User: How can an antibody grip a surface that mixes acidic and basic side chains with exposed backbone and a few nonpolar patches? The target is a Brevibacillus response regulator with a CheY-like receiver domain and a winged-helix DNA-binding domain, possibly shown only in part.

Target sequence: MNSTVDNMKISLGEDCYLDIEQEVIVKDGMERALSRTMFKVLRYLAEKMGEERTPTELIRRGWGKNSTIQKDALYVVIKRIRERLEDDPSKPQCLVSNYGKGYVLYPRKKKKALSK

Starting antibody Fv: VH: DVQLQESGPSLVKPSQTLSLTCSVTGDSITDHGWSWIRKFPGNRLEYMGYVGYDGSAGYNPSLKSRISITRDTSKNQYYLDLNSVTTEDTATYYCANDSLHYWGQGTLVTVSA VL: DIVLTQSPATLSVTPGNSVSLSCRASQSINMALHWYQQKSHESPRLLIKAALLRQSGIPSRFSGSGSGTDFTLSINSVETEDFGMYFCQQSAGEIYTFGGGTKLEIK

Folding the sequences together gives this model.
């Protein structure tokens, strides 16, 4: 039995994963579409969660090795990924930027809906 | 795949500058961040600082203006300079990448009169 | 500075038993907590990244849990090669910090 479906999903934390075949985020059971560039960047981050990735690395993954794309284009892509991934895009908890060190992806942790 | 190797003196006198080199092989240091960490006698680890992917640096406030971390991309090396050392700077010094996944073997530096 | 407090300082265990090591942060660091093993005369070895993510080549008896301020490294059925020092490290601040360590030793 080919387990391609299981190998084609990368967990992004609680109730959140990246579907590699469909190029979408599935979050709380809802699909969120990604552009081709958003998908490439997010996949690269997700394959090595917790690892900091420089803007240059992410530009190479999103637009190609010989791209002349500037960091401003990457900033837009990061913002759009956050809009799809984060529970509050204005206060990122998953796709975090560290000044001078780059971007890092952490597993999503759901906030509790009810007191436990 | 990425390998780091510390080099430099094993003995330094008080008030002198401790200078160490980290040689990186298996990848270019360009567009990556690189760190220095030390381990004191008694197993306490201290993150000393980094040189970032853009050549900027950040330093542990406990080291204040005594520390400088620089790089030379043409040699694929980065450096630690720690000024005005005392016997309390005796430690094993490690270089590592910014995620602290790849570490050098460590070099013991003793500060002694 | 983000202070990481590890407990206990020393943990004596008979091989085959399971243990849990604690790391507590002085402020929330979300998932930016990492676990290392260091044996005598060796460099630190990354075991768990981002609180939960066991690294390649690390035995499945190691697992991480927690978020925010309270984190745990669990070792199920300790083996003789597991003895040594264990450190937690945070990457939420610009300047990383390490916990004081837990020594895992044979009982």
């Amino acid at each position: 039995m080919n387990s391609t479906v299981d190998n084609m999903k990368i967990s992004l934390g609680e109730d959140c994963y990246l579907d590699i075949e469909q190029e979408v985020i599935v979050k709380d059971g809802m699909e969120r579409a990604l552009s081709r560039t958003m998908f490439k960047v997010l996949r690269y981050l997700a394959e090595k969660m917790g690892e900091e990735r420089t803007p240059t690395e992410l530009i190479r993954r999103g637009w190609g090795k010989n791209s002349t794309i500037q960091k401003d284009a990457l900033y837009v892509v990061i913002k759009r990924i956050r809009e799809r991934l984060e529970d509050d895009p204005s206060k990122p908890q998953c796709l975090v930027s560290n000044y001078g060190k780059g971007y890092v992806l952490y597993p999503r942790k759901k906030k509790k809906a009810l007191s436990k | 795949d990425v390998q780091l190797q510390e080099s430099g003196p094993s003995l330094v006198k008080p008030s002198q500058t401790l200078s160490l080199t980290c040689s990186v092989t298996g990848d270019s240091i360009t567009d990556h961040g690189w760190s220095w960490i030390r381990k004191f006698p008694g197993n306490r680890l201290e993150y000393m600082g980094y040189v970032g992917y853009d050549g900027s640096a950040g330093y542990n406030p406990s080291l204040k203006s005594r520390i400088s971390i620089t790089r030379d991309t043409s040699k694929n090396q980065y450096y630690l300079d720690l000024n005005s050392v005392t016997t309390e700077d005796t430690a094993t010094y490690y270089c590592a990448n910014d995620s602290l996944h790849y570490w050098g073997q460590g070099t013991l530096v003793t500060v002694s009169a | 500075d983000i202070v990481l407090t590890q407990s206990p300082a020393t943990l004596s265990v008979t091989p085959g038993n399971s243990v849990s090591l604690s790391c507590r942060a002085s402020q929330s660091i979300n998932m930016a907590l990492h676990w290392y093993q260091q044996k005598s005369h060796e460099s630190p070895r990354l075991l768990i990244k981002a609180a939960l993510l066991r690294q390649s080549g690390i035995p499945s008896r190691f697992s991480g849990s927690g978020s925010g301020t309270d984190f745990t490294l669990s070792i199920n059925s300790v083996e003789t090669e597991d003895f040594g020092m264990y450190f937690c490290q945070q990457s939420a601040g610009e300047i990383y910090t390490f916990g004081g360590g837990t020594k895992l030793e044979i009982k």

Reply: It has to match charges locally while fitting the shape between them. All structures and binding outcomes here are computed, not measured. Numbering is sequential along each chain, and the baseline is the best design so far.

User: Light M31 and A50 rest on target Y106, M31 also on target P107, and light Y96 on target K101. With light M31Y, A50L and Y96Q, do we lose predicted affinity?

Reply: Yes, it falls sharply, and no reliable pose emerges. Larger residues may crowd target Y106, though the three effects cannot be separated.

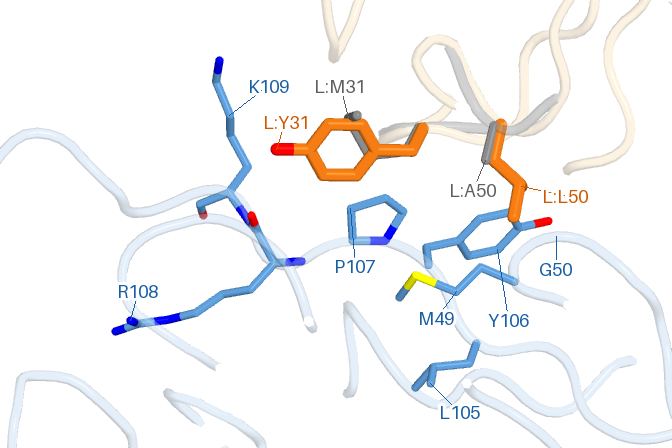
Light A50L and M31Y overlaid on the earlier pose near target Y106 and P107, with old side chains gray, new ones orange and target residues blue. Only one of the repeated predictions is pictured each time, with dashes for its possible hydrogen bonds; the discussion ignores those that don't recur across predictions.

User: Heavy D31, in CDR-H1, salt-bridges target R60, touches T56 and hydrogen-bonds T54 through its backbone. Does heavy D31N favour or disfavour the modelled complex?

Reply: Neither. Asparagine only grazes target T54, E57 and R60, so the salt bridge seems dispensable.

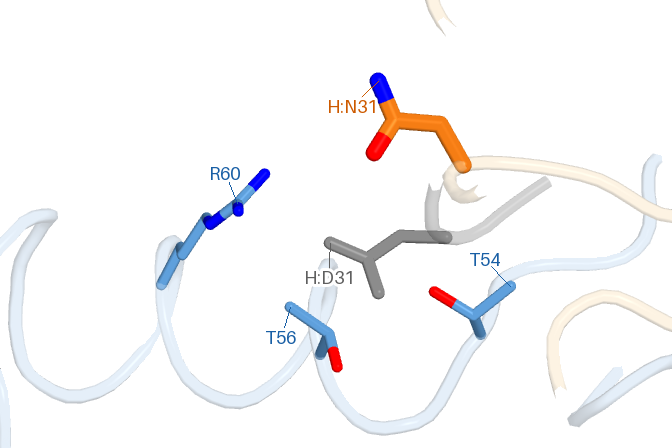
Heavy D31N beside target T54, T56 and R60.

User: Light A32 and A50 both lie against target Y106. Is the light A32Y, A50P variant predicted to bind more strongly?

Reply: No, far more weakly, with no dependable pose. Tyrosine may not fit, or proline may distort CDR-L2.

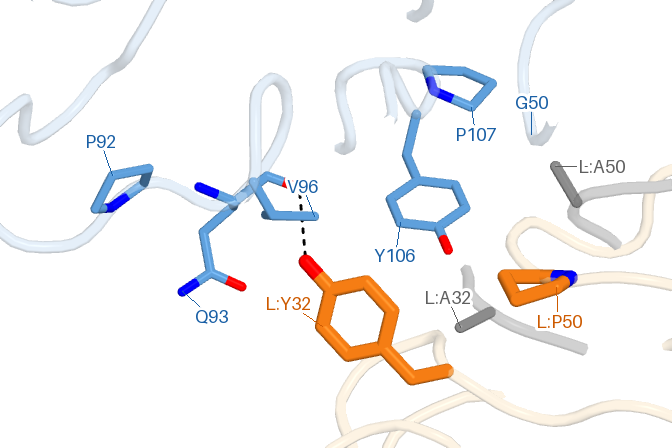
Light A32Y and A50P near target Y106 and P107.

User: Heavy G52, in CDR-H2, just brushes target G100. What happens to predicted binding with heavy G52N?

Reply: It improves greatly. Asparagine hydrogen-bonds the backbone of target G100 and lies against target K101, probably anchoring that loop. Heavy H32 and Y53 gain hydrogen bonds to target E57 and K71 respectively, although a few packing contacts disappear. This becomes the baseline.

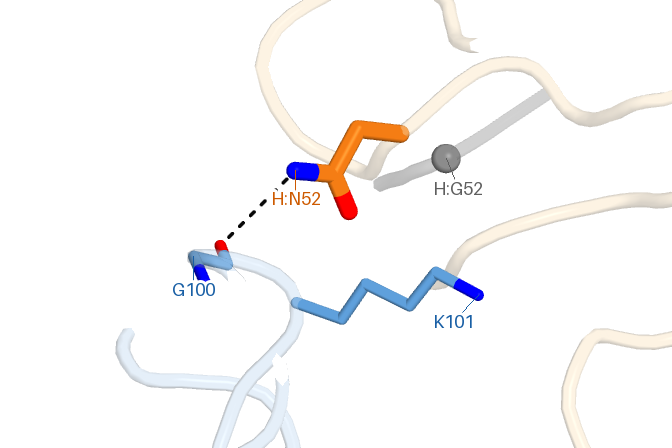
Heavy G52N beside target G100 and K101.

User: Heavy Y53 covers target T54 and P55 and hydrogen-bonds K71. Does heavy Y53E cost predicted affinity?

Reply: Yes, a great deal, and the pose becomes uncertain. Glutamate could in principle pair with target K71, but lacks the ring that probably makes the packing work.

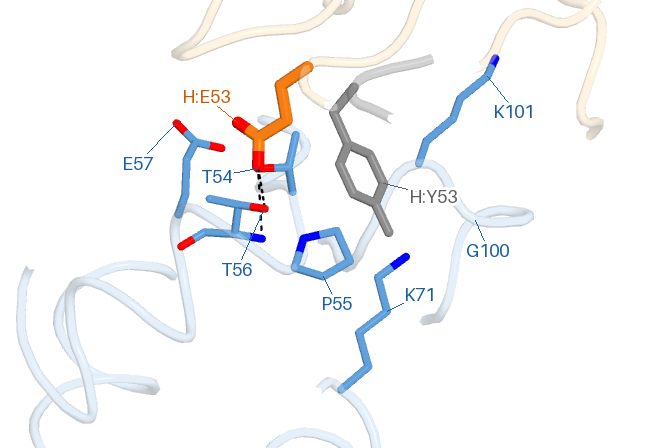
Heavy Y53E near target T54, P55 and K71.

User: At that same packing site, does heavy Y53K favour or disfavour the modelled complex?

Reply: It strongly disfavours it, again without a trustworthy pose. Both charges fare badly, suggesting that tyrosine's shape and neutral hydroxyl matter.

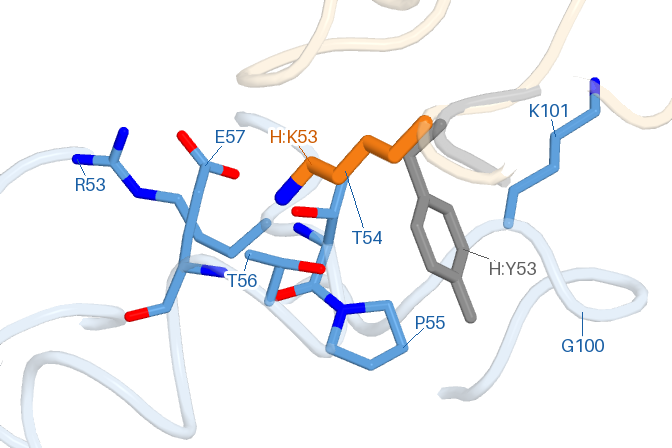
Heavy Y53K overlaid on the earlier pose near target T54 and P55.

User: Heavy Y50 leans on target K101, and light N30 hydrogen-bonds target Q93. Are heavy Y50V and light N30I together predicted to strengthen binding?

Reply: No, it appears much weaker, and the model finds no convincing arrangement. Losing either the aromatic surface or the hydrogen-bonding amide could explain it.

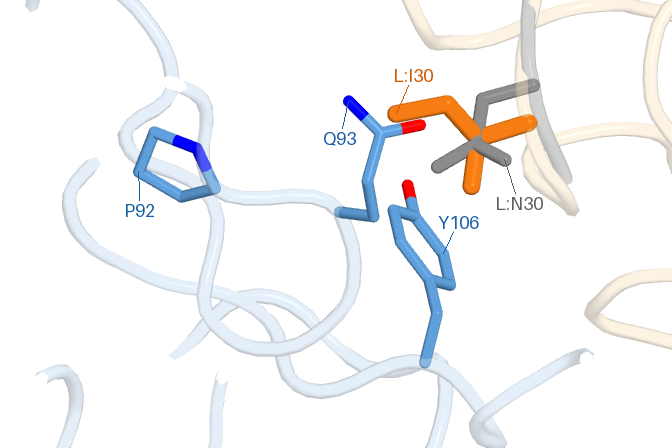
Light N30I near target P92 and Q93.

User: Heavy N52 holds the target G100 backbone, and heavy S99 hydrogen-bonds target E51. What happens to predicted binding with heavy N52R and S99T?

Reply: It weakens drastically, leaving no credible pose. Arginine may be too long and too positive beside target K101, but threonine could contribute.

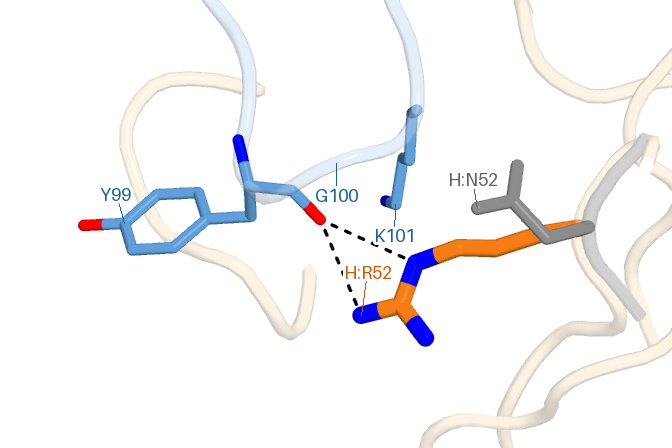
Heavy N52R near target Y99, G100 and K101.

User: Heavy H101, in CDR-H3, scarcely reaches target E51, while light A51 and L52 have no steady contacts. With heavy H101K plus light A51T and L52I, do we lose predicted affinity?

Reply: No, we gain it. The lysine salt-bridges target E51, despite target K48 nearby, and the isoleucine meets target P107. The threonine makes no lasting contact, and heavy S99 shifts its hydrogen bond from target E51 to the E52 backbone. Charge pairing and nonpolar packing may both help. All three mutations enter the baseline.

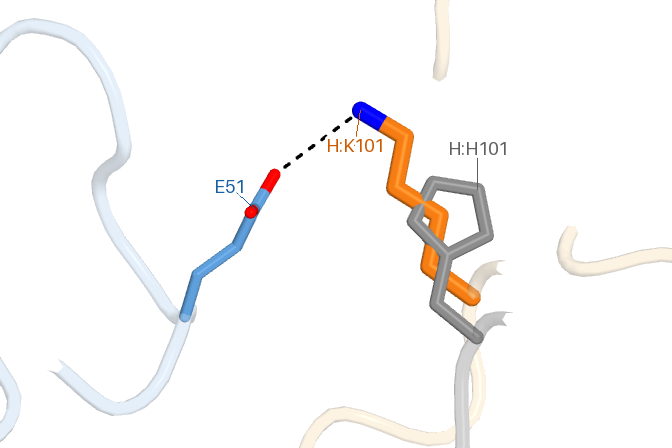
Heavy H101K beside target E51.

User: Heavy D98 sits near like-charged target E52, heavy S99 hydrogen-bonds that residue, and heavy K101 pairs with target E51. Do heavy D98E, S99T and K101R favour or disfavour the modelled complex?

Reply: They disfavour it. Arginine keeps the salt bridge, but glutamate still faces target E52, and threonine hydrogen-bonds target E51 instead of E52. The bulkier CDR-H3 may fit less well while leaving the repulsion unresolved.

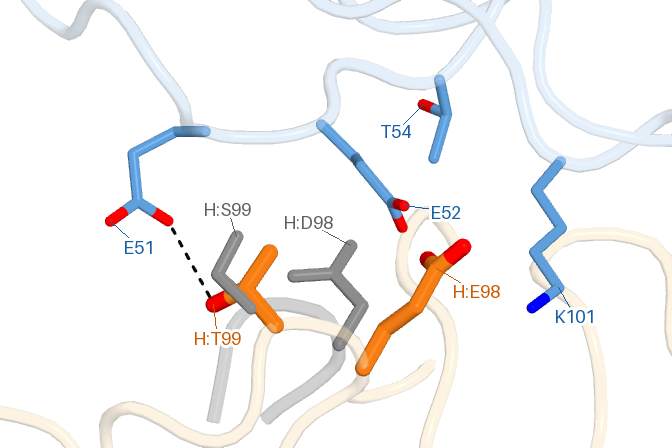
Heavy S99T and D98E near target E51, E52 and K101.

User: Heavy G33 grazes target T54, light S91 hydrogen-bonds target Y106, and light A92 grazes target Y99. Is the variant with heavy G33R, light S91D and light A92S predicted to bind more strongly?

Reply: No, much more weakly. Arginine gains a salt bridge to target E52 and a hydrogen bond to the Y99 backbone, and aspartate keeps the bond to Y106. However, heavy H32 loses target E57, and heavy N52 no longer rests on target K101. Arginine may displace its neighbours, or the aspartate may be costly to bury.

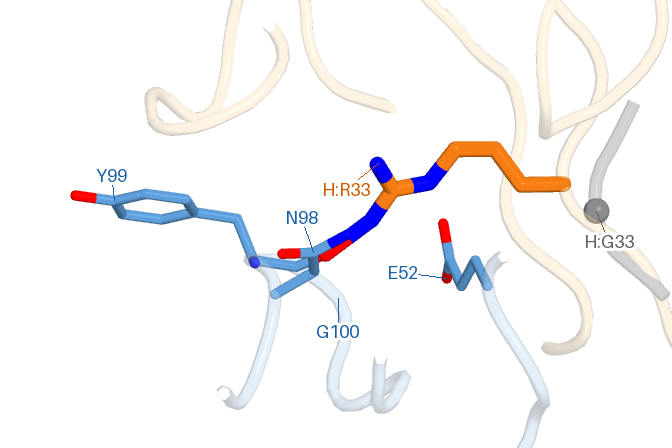
Heavy G33R near target E52 and Y99.

User: What happens to predicted binding with light A92S alone, at that glancing contact with target Y99?

Reply: It is roughly unchanged, and serine touches just as lightly. That points to heavy G33R, light S91D or both for the previous loss.

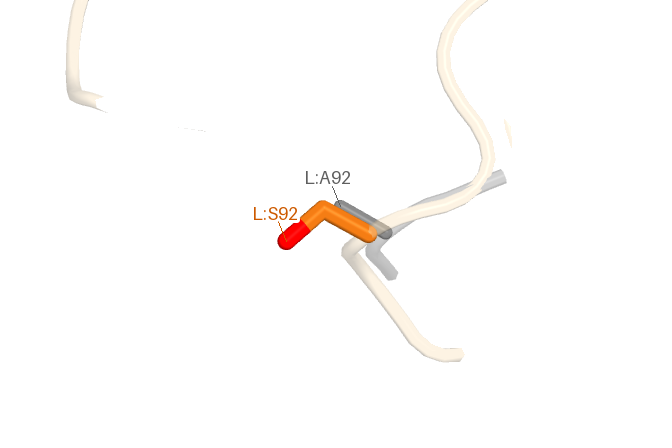
Light A92S, with no target residue close enough to draw.

User: Heavy N52 bonds to the target G100 backbone. With heavy N52D, do we lose predicted affinity?

Reply: Yes, severely, and no pose is well supported. Aspartate has nearly the same shape but adds charge and cannot donate a hydrogen bond, so the amide's donor is probably what counts.

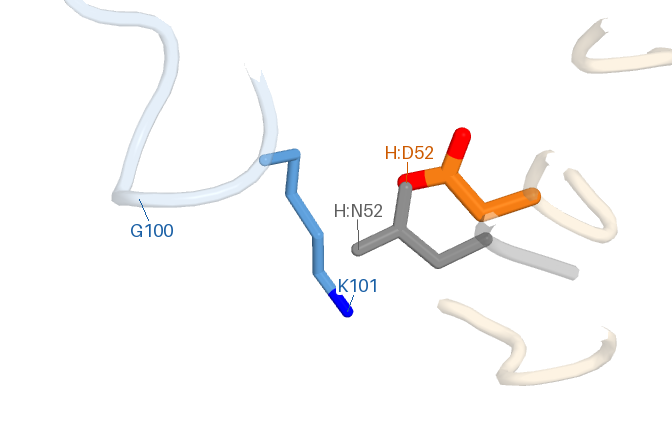
Heavy N52D beside target G100 and K101.

User: Light S28 has no steady partner, light A32 touches target Y106, and light L53 touches target M49. Do light S28Y, A32I and L53F favour or disfavour the modelled complex?

Reply: They strongly disfavour it. Tyrosine skims target Q93, isoleucine stays on Y106, and phenylalanine spans M49 and P107. Yet heavy H32 and S99 lose contacts, so the extra bulk may shift the heavy chain out of place.

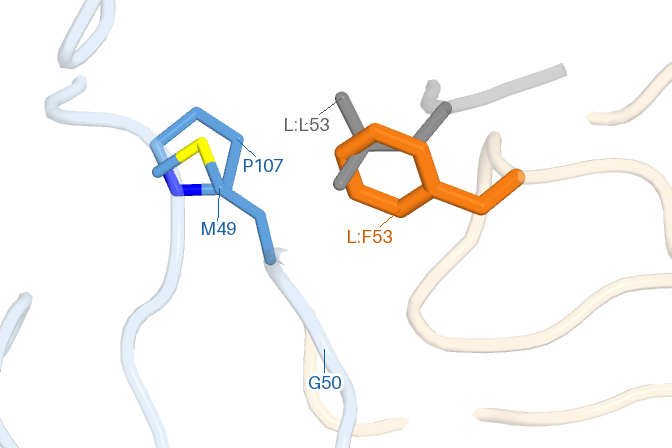
Light L53F near target M49 and P107.

User: Light S28 is free, light N30 hydrogen-bonds the target Q93 backbone, and light I52 lies on target P107. Is the light S28R, N30K, I52G variant predicted to bind more strongly?

Reply: No, more weakly. Arginine finds no partner, lysine bonds to the target P92 backbone instead, and glycine gives up P107. Heavy S99 also loses contacts. These losses may outweigh a new salt bridge between light K49 and target E52.

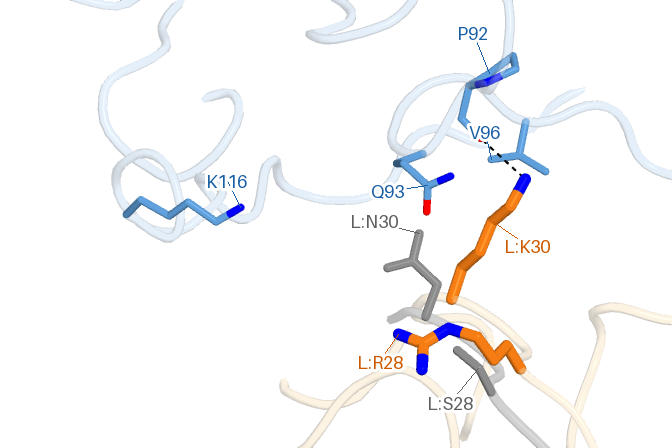
Light N30K and S28R near target P92 and Q93.

User: Heavy D31 pairs with target R60, and light I52 touches target P107. What happens to predicted binding with heavy D31K and light I52P?

Reply: It gets much weaker. Proline keeps the P107 contact, but lysine only brushes target T54 and E57, and heavy H32 loses E57. Since neutral asparagine is tolerated at heavy 31, repulsion from target R60 is likelier than the missing salt bridge, though proline may also strain its loop.

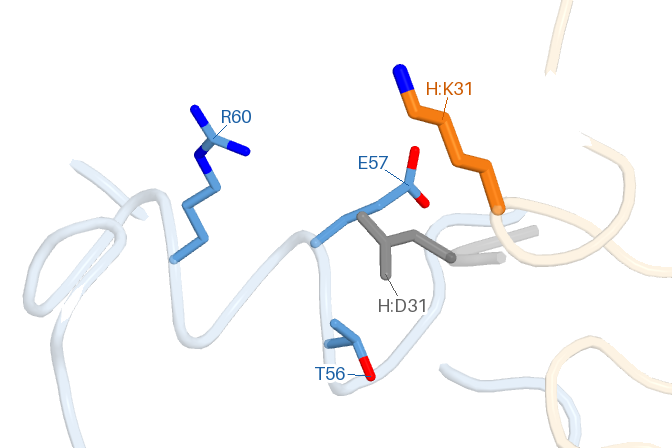
Heavy D31K near target T56, E57 and R60.

User: Heavy D98 faces the negative charge of target E52, and light Q55 has no steady contact. With heavy D98S and light Q55N, do we lose predicted affinity?

Reply: No, we gain it. Serine hydrogen-bonds target E52, and light K49 gains a salt bridge to target E51, though light Y96 loses a bond to E52. The asparagine stays out of contact. Relieved repulsion is the likely reason, but neither mutation is tested alone. Both join the baseline.

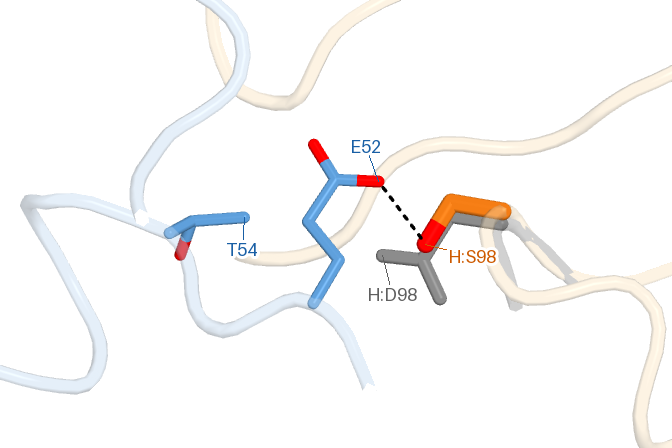
Heavy D98S beside target E52 and T54.

User: Which design comes out best overall?

Reply: That one, which carries heavy G52N, D98S and H101K with light A51T, L52I and Q55N. It is predicted to bind far better than the start, with a confidently modelled interface.

Its sequence: VH: DVQLQESGPSLVKPSQTLSLTCSVTGDSITDHGWSWIRKFPGNRLEYMGYVNYDGSAGYNPSLKSRISITRDTSKNQYYLDLNSVTTEDTATYYCANSSLKYWGQGTLVTVSA VL: DIVLTQSPATLSVTPGNSVSLSCRASQSINMALHWYQQKSHESPRLLIKATILRNSGIPSRFSGSGSGTDFTLSINSVETEDFGMYFCQQSAGEIYTFGGGTKLEIK

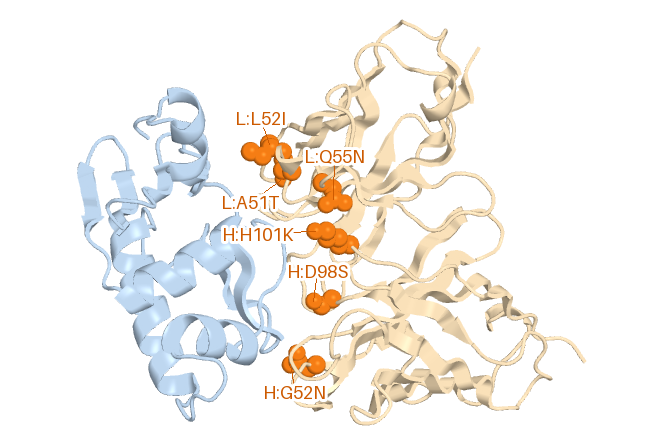
The final complex, with the target pale blue, the antibody pale orange and mutated side chains as orange spheres.

User: So what does this target want from a binder?

Reply: The predictions favour an amide at heavy 52 for the target G100 backbone, and tyrosine at heavy 53 over target T54 and P55. At acidic target E51 and E52, they favour serines at heavy 98 and 99 and lysine at heavy 101. Around target Y106 and P107, they favour alanines at light 32 and 50, serine at light 91 and aliphatic side chains at light 52 and 53. Much of this rests on grouped mutations, as does the case for keeping heavy Y50 on target K101.

They argue against charge at heavy 52 or 53, and more tentatively against acid at heavy 98, lysine at heavy 31 and bulk at heavy 33 or beside target Y106. New contacts are a poor bargain when they come with the loss of existing ones, such as heavy H32 on target E57.